# Side-chain swaps in a minibinder against a phage NUMOD-like domain protein

The target was a DNA endonuclease I-HmuI-like NUMOD-like domain-containing protein from unclassified Caudoviricetes; the sequence used may be a single domain of it.

Target sequence: MAVFIPVIATSIATGQKFAYKSMSEAARLGGFDRSCIFSCIHGQSESHGGFTFTTRAKLRPQKGPTAHHRIADCLNSGMTREETAKHLNISTKTIRSRLPICRRLGLINEGI

Starting minibinder, 63 residues: SPPSPEDVRRMQYILAHMRAVGLPPETVARIRRLFERTGDYEAAKDEAFRLMDEWYARNYGAS

The site on the target combined aromatic strand residues (F18, Y20, F51), a helix end and adjoining loop (R28 to F32), and loops at I12 to T14 and S47 to G50. The binder met it with helices 1 and 3. Every structure and every effect on binding described here was computed rather than measured. Each trial changed the parent, meaning the best binder up to that point, and was compared with it.

## Helices 1 and 3 along the target's glycines

Trial 1 made the swap V21I in helix 1, and predicted binding stayed about the same. Both side chains rested against target F51, so the extra carbon found no new partner. The parent kept valine.

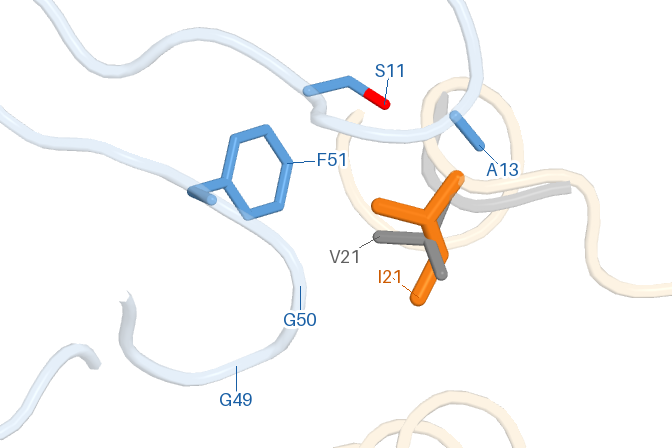
V21I near target G50 and F51, with the old side chain in gray, the new one in orange and target residues in blue. In every panel, a dashed line is a polar contact in that particular model; some don't hold up in repeat predictions, and the text doesn't count them.

Trial 2, D53H in helix 3, was predicted to bind far more weakly. The aspartate had only grazed target G49, yet the histidine variant could not be placed reliably on the target. A bulkier ring may not fit beside that loop.

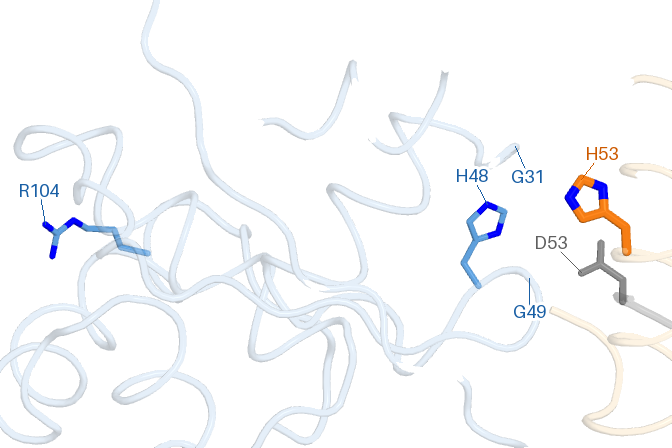
D53H with target G31, H48, G49 and R104.

With I14V in helix 1, trial 3 was predicted to bind more tightly. Isoleucine had brushed target G30 and G31, whereas valine brushed only G30, and binder M52 now settled against target F51. Trimming the side chain may have let the helices seat better. This variant became the parent.

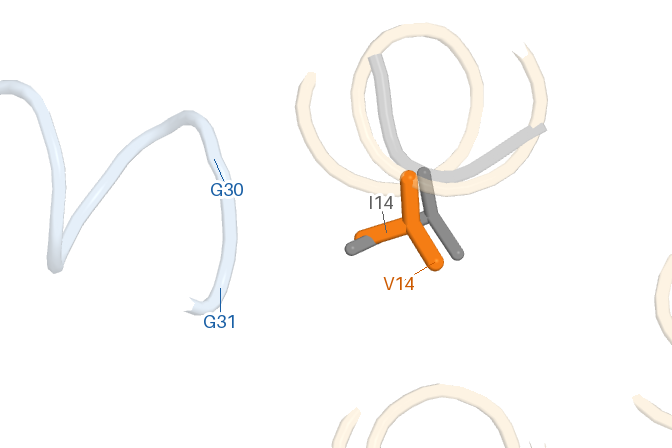
I14V beside target G30 and G31.

Trial 4 introduced F49Y in helix 3 and was predicted to bind more weakly. The ring still lay against target G31 and F32 and added a hydrogen bond to the target's G30 backbone, while binder H17 gained packing against target Y20. The cost of taking a hydroxyl out of water perhaps outweighed these gains.

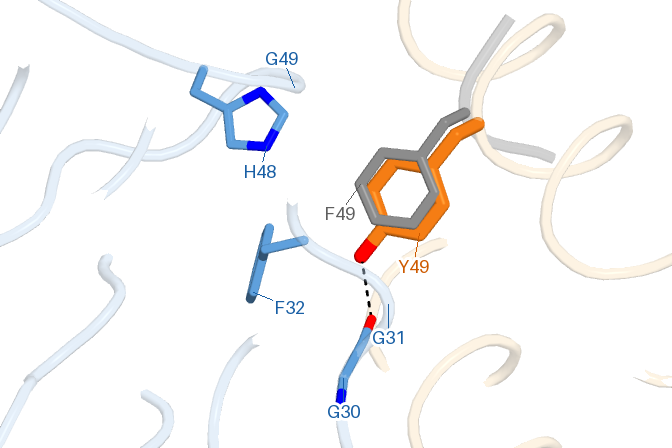
F49Y among target G30, G31, F32 and G49.

## Positions off the contact face

The swap in trial 5, W55Q in helix 3, gave a design predicted to bind more tightly, and it was carried forward. Neither residue held a lasting contact with the target. Elsewhere, binder F49 gained target G49, and binder Y60 lost target A13. Helix 3 may have shifted, but the contacts offered no direct explanation.

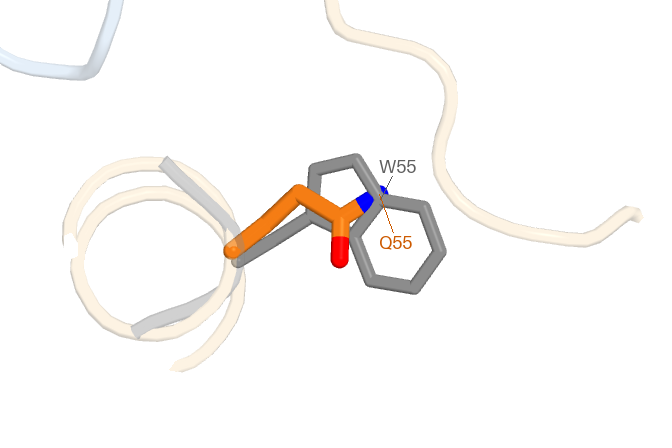
W55Q, with no target residue near enough to draw.

In trial 6, R32E in helix 2 left predicted binding essentially unchanged. The charge reversal fell at a position that did not engage the target, although binder F49 lost its contact with target G49. The swap was not kept.

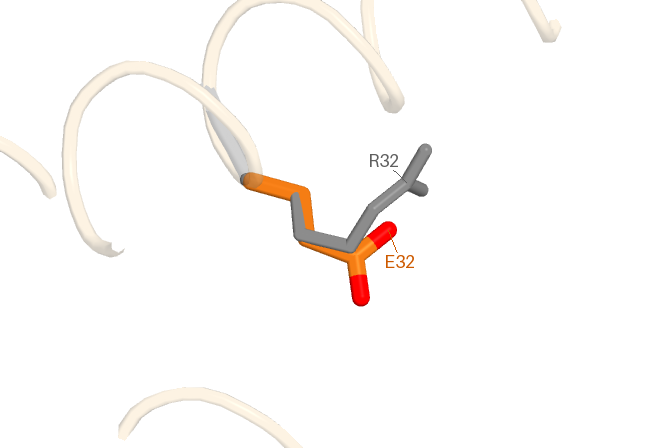
R32E, with no target residue in drawing range.

## Around the target's helix end

Trial 7 tested Y13R in helix 1, which was predicted to bind about as tightly as the parent. Tyrosine had leaned on target Y20 and L29. Arginine kept target L29, reached target F18 and hydrogen-bonded to target Y20, apparently an even trade. Tyrosine stayed.

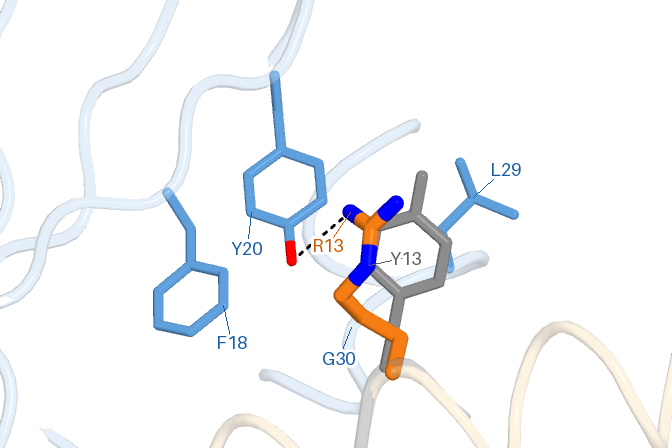
Y13R facing target F18, Y20 and L29.

After K45T in helix 3, trial 8 was predicted to bind more weakly. The long lysine had lain against target G31, which threonine scarcely reached. Binder R9 also came close to target R28, so repulsion between positive charges may have added to the loss of packing.

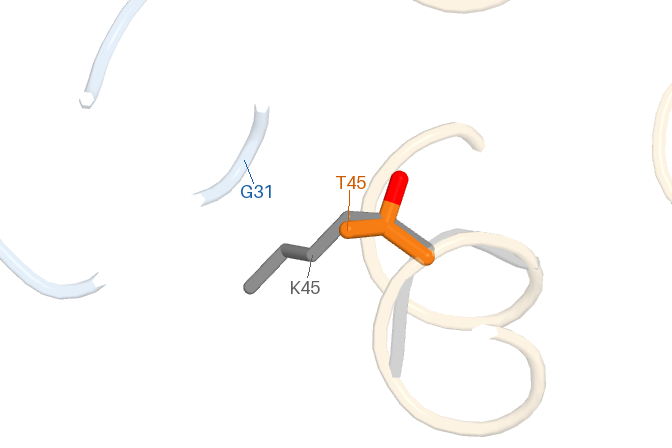
K45T next to target G31.

Trial 9, E42D in helix 3, made no real difference to predicted binding and was set aside. The swap preserved the charge, and neither acid had a persistent partner on the target.

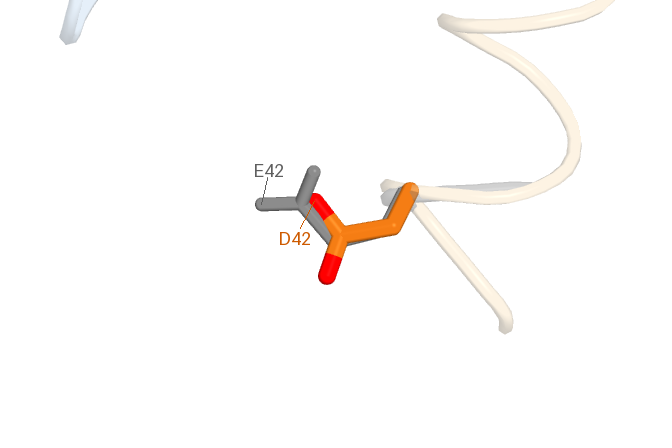
E42D, with no target residue close enough to show.

## The patch around target F32 and F51

Trial 10 shortened a side chain with V21A and was predicted to bind more weakly. In this parent, valine covered target G50 and F51, while alanine only skimmed target S11, A13 and T14. Binder F49 also lost target G49, and binder M52 lost target F51, suggesting that valine supported a larger hydrophobic cluster.

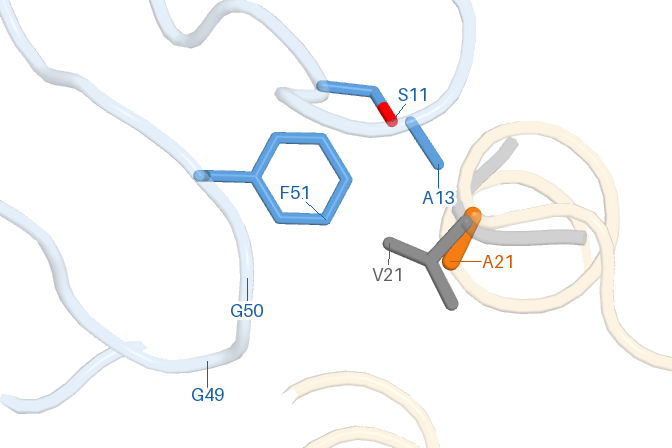
V21A with target S11, A13, G50 and F51.

V21P, in trial 11, was predicted to bind far more weakly. No dependable bound arrangement emerged to replace valine's fit against target G50 and F51. Proline lacks the backbone hydrogen used in helical bonding and may have distorted this part of helix 1.

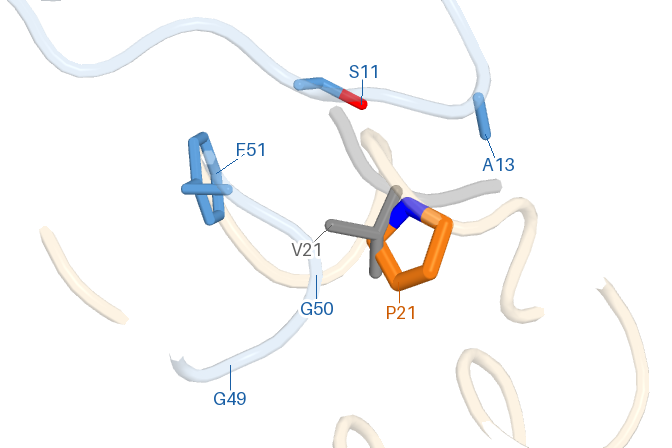
V21P laid onto the parent's pose, near target G50 and F51.

Trial 12 carried F49L, and the variant was predicted to bind more weakly. Phenylalanine had spanned target G31, F32 and G49; leucine met target H48 instead, while binder M52 picked up target G49. Glycines leave their backbone exposed, and a flat ring probably covered that surface better than a branched chain.

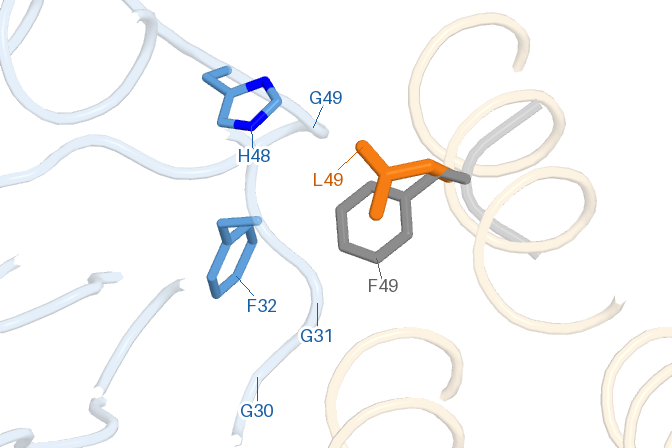
F49L among target G31, F32, H48 and G49.

## Helix 1 across the target's strands and helix

Trial 13 combined R10S, A20H and Y60W, and was predicted to bind far more weakly. Serine preserved arginine's contacts with target L29 and the R28 backbone, and tryptophan in helix 3 met target I12 as tyrosine had. Histidine stayed against target Q16 and F18 and kept the backbone hydrogen bond to target S11, but the backbone bond to target T14 gave way to a side-chain one. Crowding there was plausible, though the trial isolated no single swap.

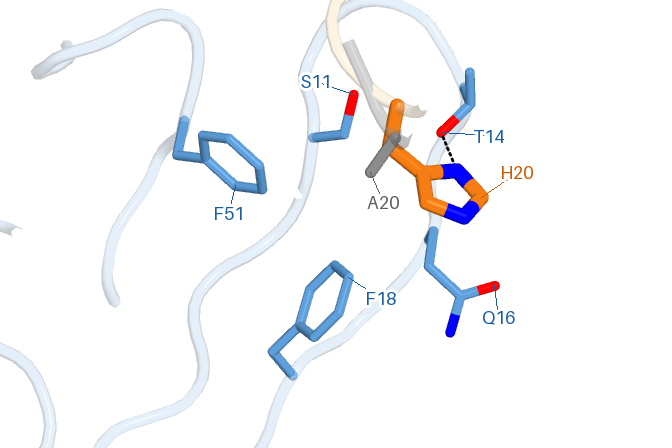
A20H with target S11, T14, Q16 and F18.

R10Q alone, in trial 14, was predicted to bind more weakly. Like arginine, glutamine hydrogen-bonded to the target's R28 backbone and touched target L29, and it added packing against target R28. These contacts did not account for the decline.

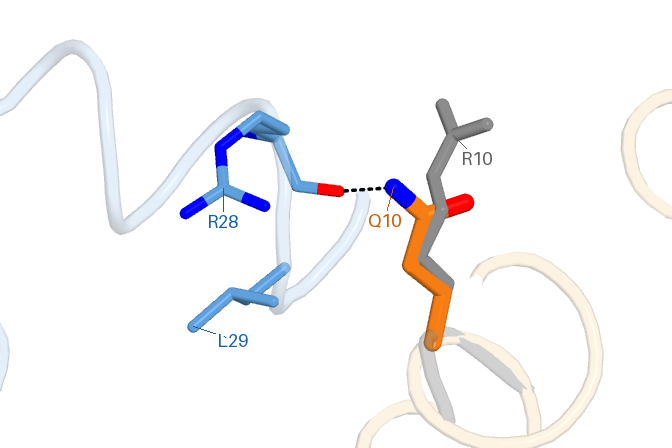
R10Q beside target R28 and L29.

Trial 15 made V21D, giving a design predicted to bind far more weakly. Its position on the target was uncertain. Valine had occupied a nonpolar spot over target G50 and F51, where burying a carboxylate would probably be costly.

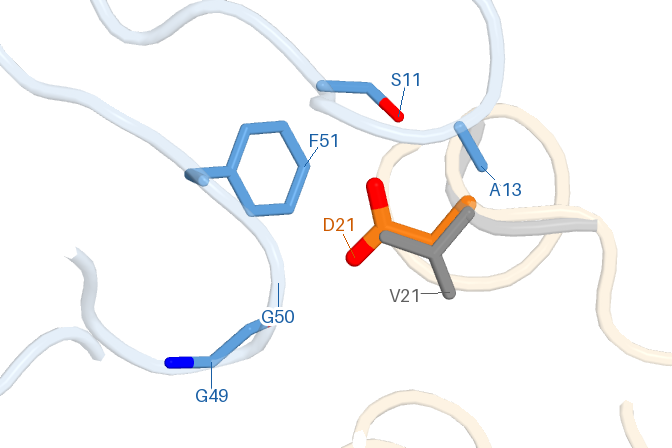
V21D superimposed on the parent's pose, near target G50 and F51.

With A20Y, trial 16 was predicted to bind far more weakly. Tyrosine retained alanine's backbone hydrogen bonds to target S11 and T14 and its packing against target Q16 and F18, so no lost contact explained the result. With the binder's backbone so close to the target, a large ring may have strained the fit.

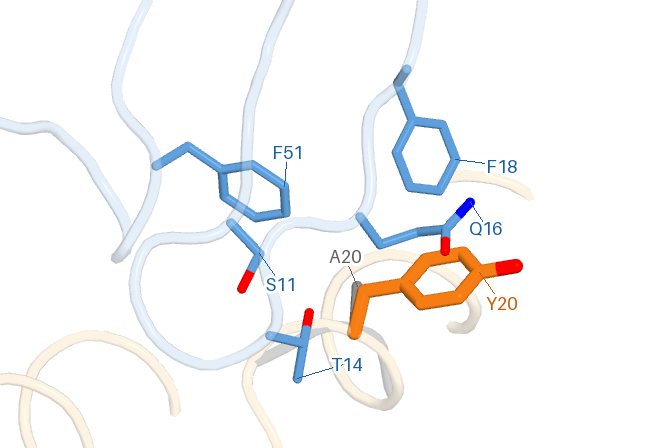
A20Y against target S11, T14, Q16 and F18.

Trial 17 brought together P3A, Y13H and I31V, and was predicted to bind more tightly. Histidine kept tyrosine's packing against target Y20 and L29 and added a hydrogen bond to that Y20, against which binder H17 now packed too. Binder positions 3, in a loop, and 31, in helix 2, had no stable target contact before or after. The new bond may have helped, but the effects could not be separated. All three swaps entered the parent.

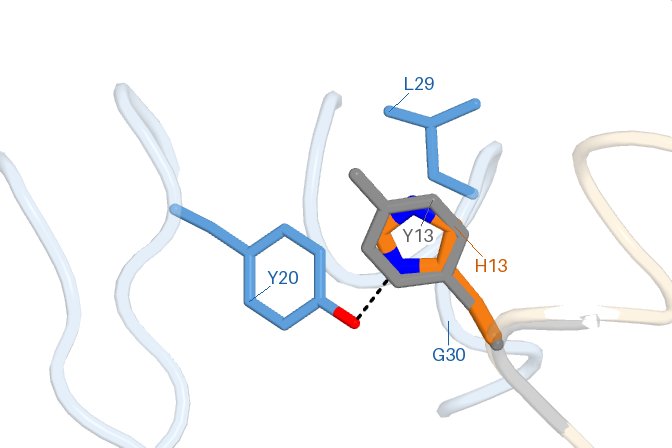
Y13H facing target Y20, L29 and G30.

In trial 18, the A20T variant was predicted to bind far more weakly. Threonine held alanine's contacts and also reached target F51, but binder H17 lost its hydrogen bond to the target's G30 backbone. Even a small branched side chain seemed enough to displace helix 1, consistent with there being little room at this position.

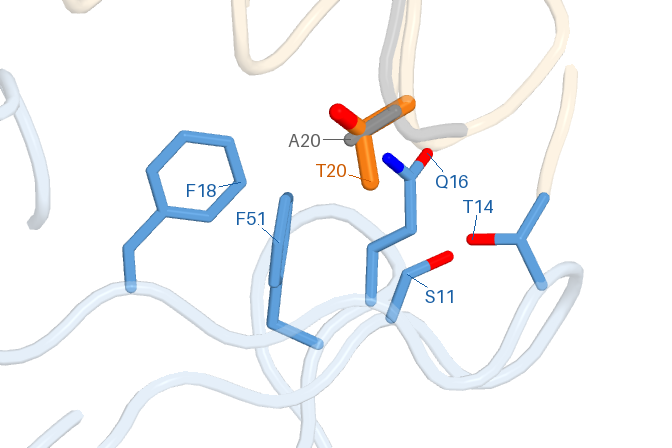
A20T with target S11, T14, F18 and F51.

Trial 19 joined R10Y, H13L and H17I, and was predicted to bind far more weakly. No trustworthy complex was obtained. In the parent, binder R10 had hydrogen-bonded to the target's R28 backbone, both histidines to target Y20, and binder H17 to the target's G30 backbone. Leucine and isoleucine side chains cannot form such bonds, a likely contributor, although no swap could be singled out.

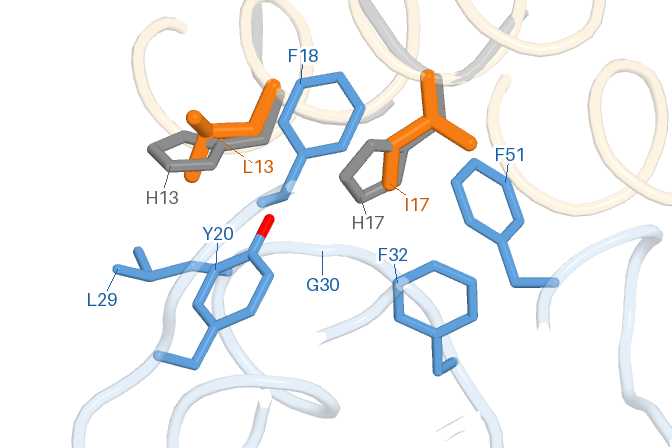
H17I and H13L laid onto the parent's pose, with target F18, Y20, L29, G30, F32 and F51.

## The whole interface

The best design came from trial 17 and carried P3A, Y13H, I14V, I31V and W55Q. It was predicted to bind far more tightly than the starting design, with a confidently modelled interface.

Final sequence: SPASPEDVRRMQHVLAHMRAVGLPPETVARVRRLFERTGDYEAAKDEAFRLMDEQYARNYGAS

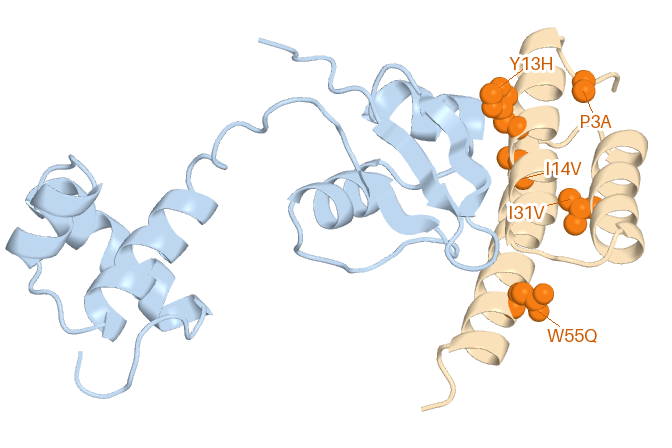
The final complex, with the target in pale blue, the binder in pale orange and side chains that differ from the start as orange spheres.

The predictions favored a binder whose helix 1 lay close against the target's aromatic residues. Binder H17 sat among target F18, Y20, F32 and F51, hydrogen-bonding to target Y20 and the G30 backbone. Binder A16 and A20 lay against target F18, with position 20 best left as alanine, and position 21 suited a branched hydrophobe, valine or isoleucine. Position 13 accommodated tyrosine, arginine or histidine. At the target's helix, binder E6 formed a salt bridge with target R28, and arginine was preferred to glutamine at binder position 10.

On helix 3, the models favored a long lysine at 45 over target G31 and phenylalanine at 49 across target G31, F32 and G49. Binder M52 covered target F51, while binder Y56 and Y60 covered target I12. The predictions argued against enlarging binder position 20, putting alanine, proline or aspartate at 21, threonine at 45, tyrosine or leucine at 49 or histidine at 53, and replacing the polar residues at 10, 13 and 17 together with more hydrophobic ones.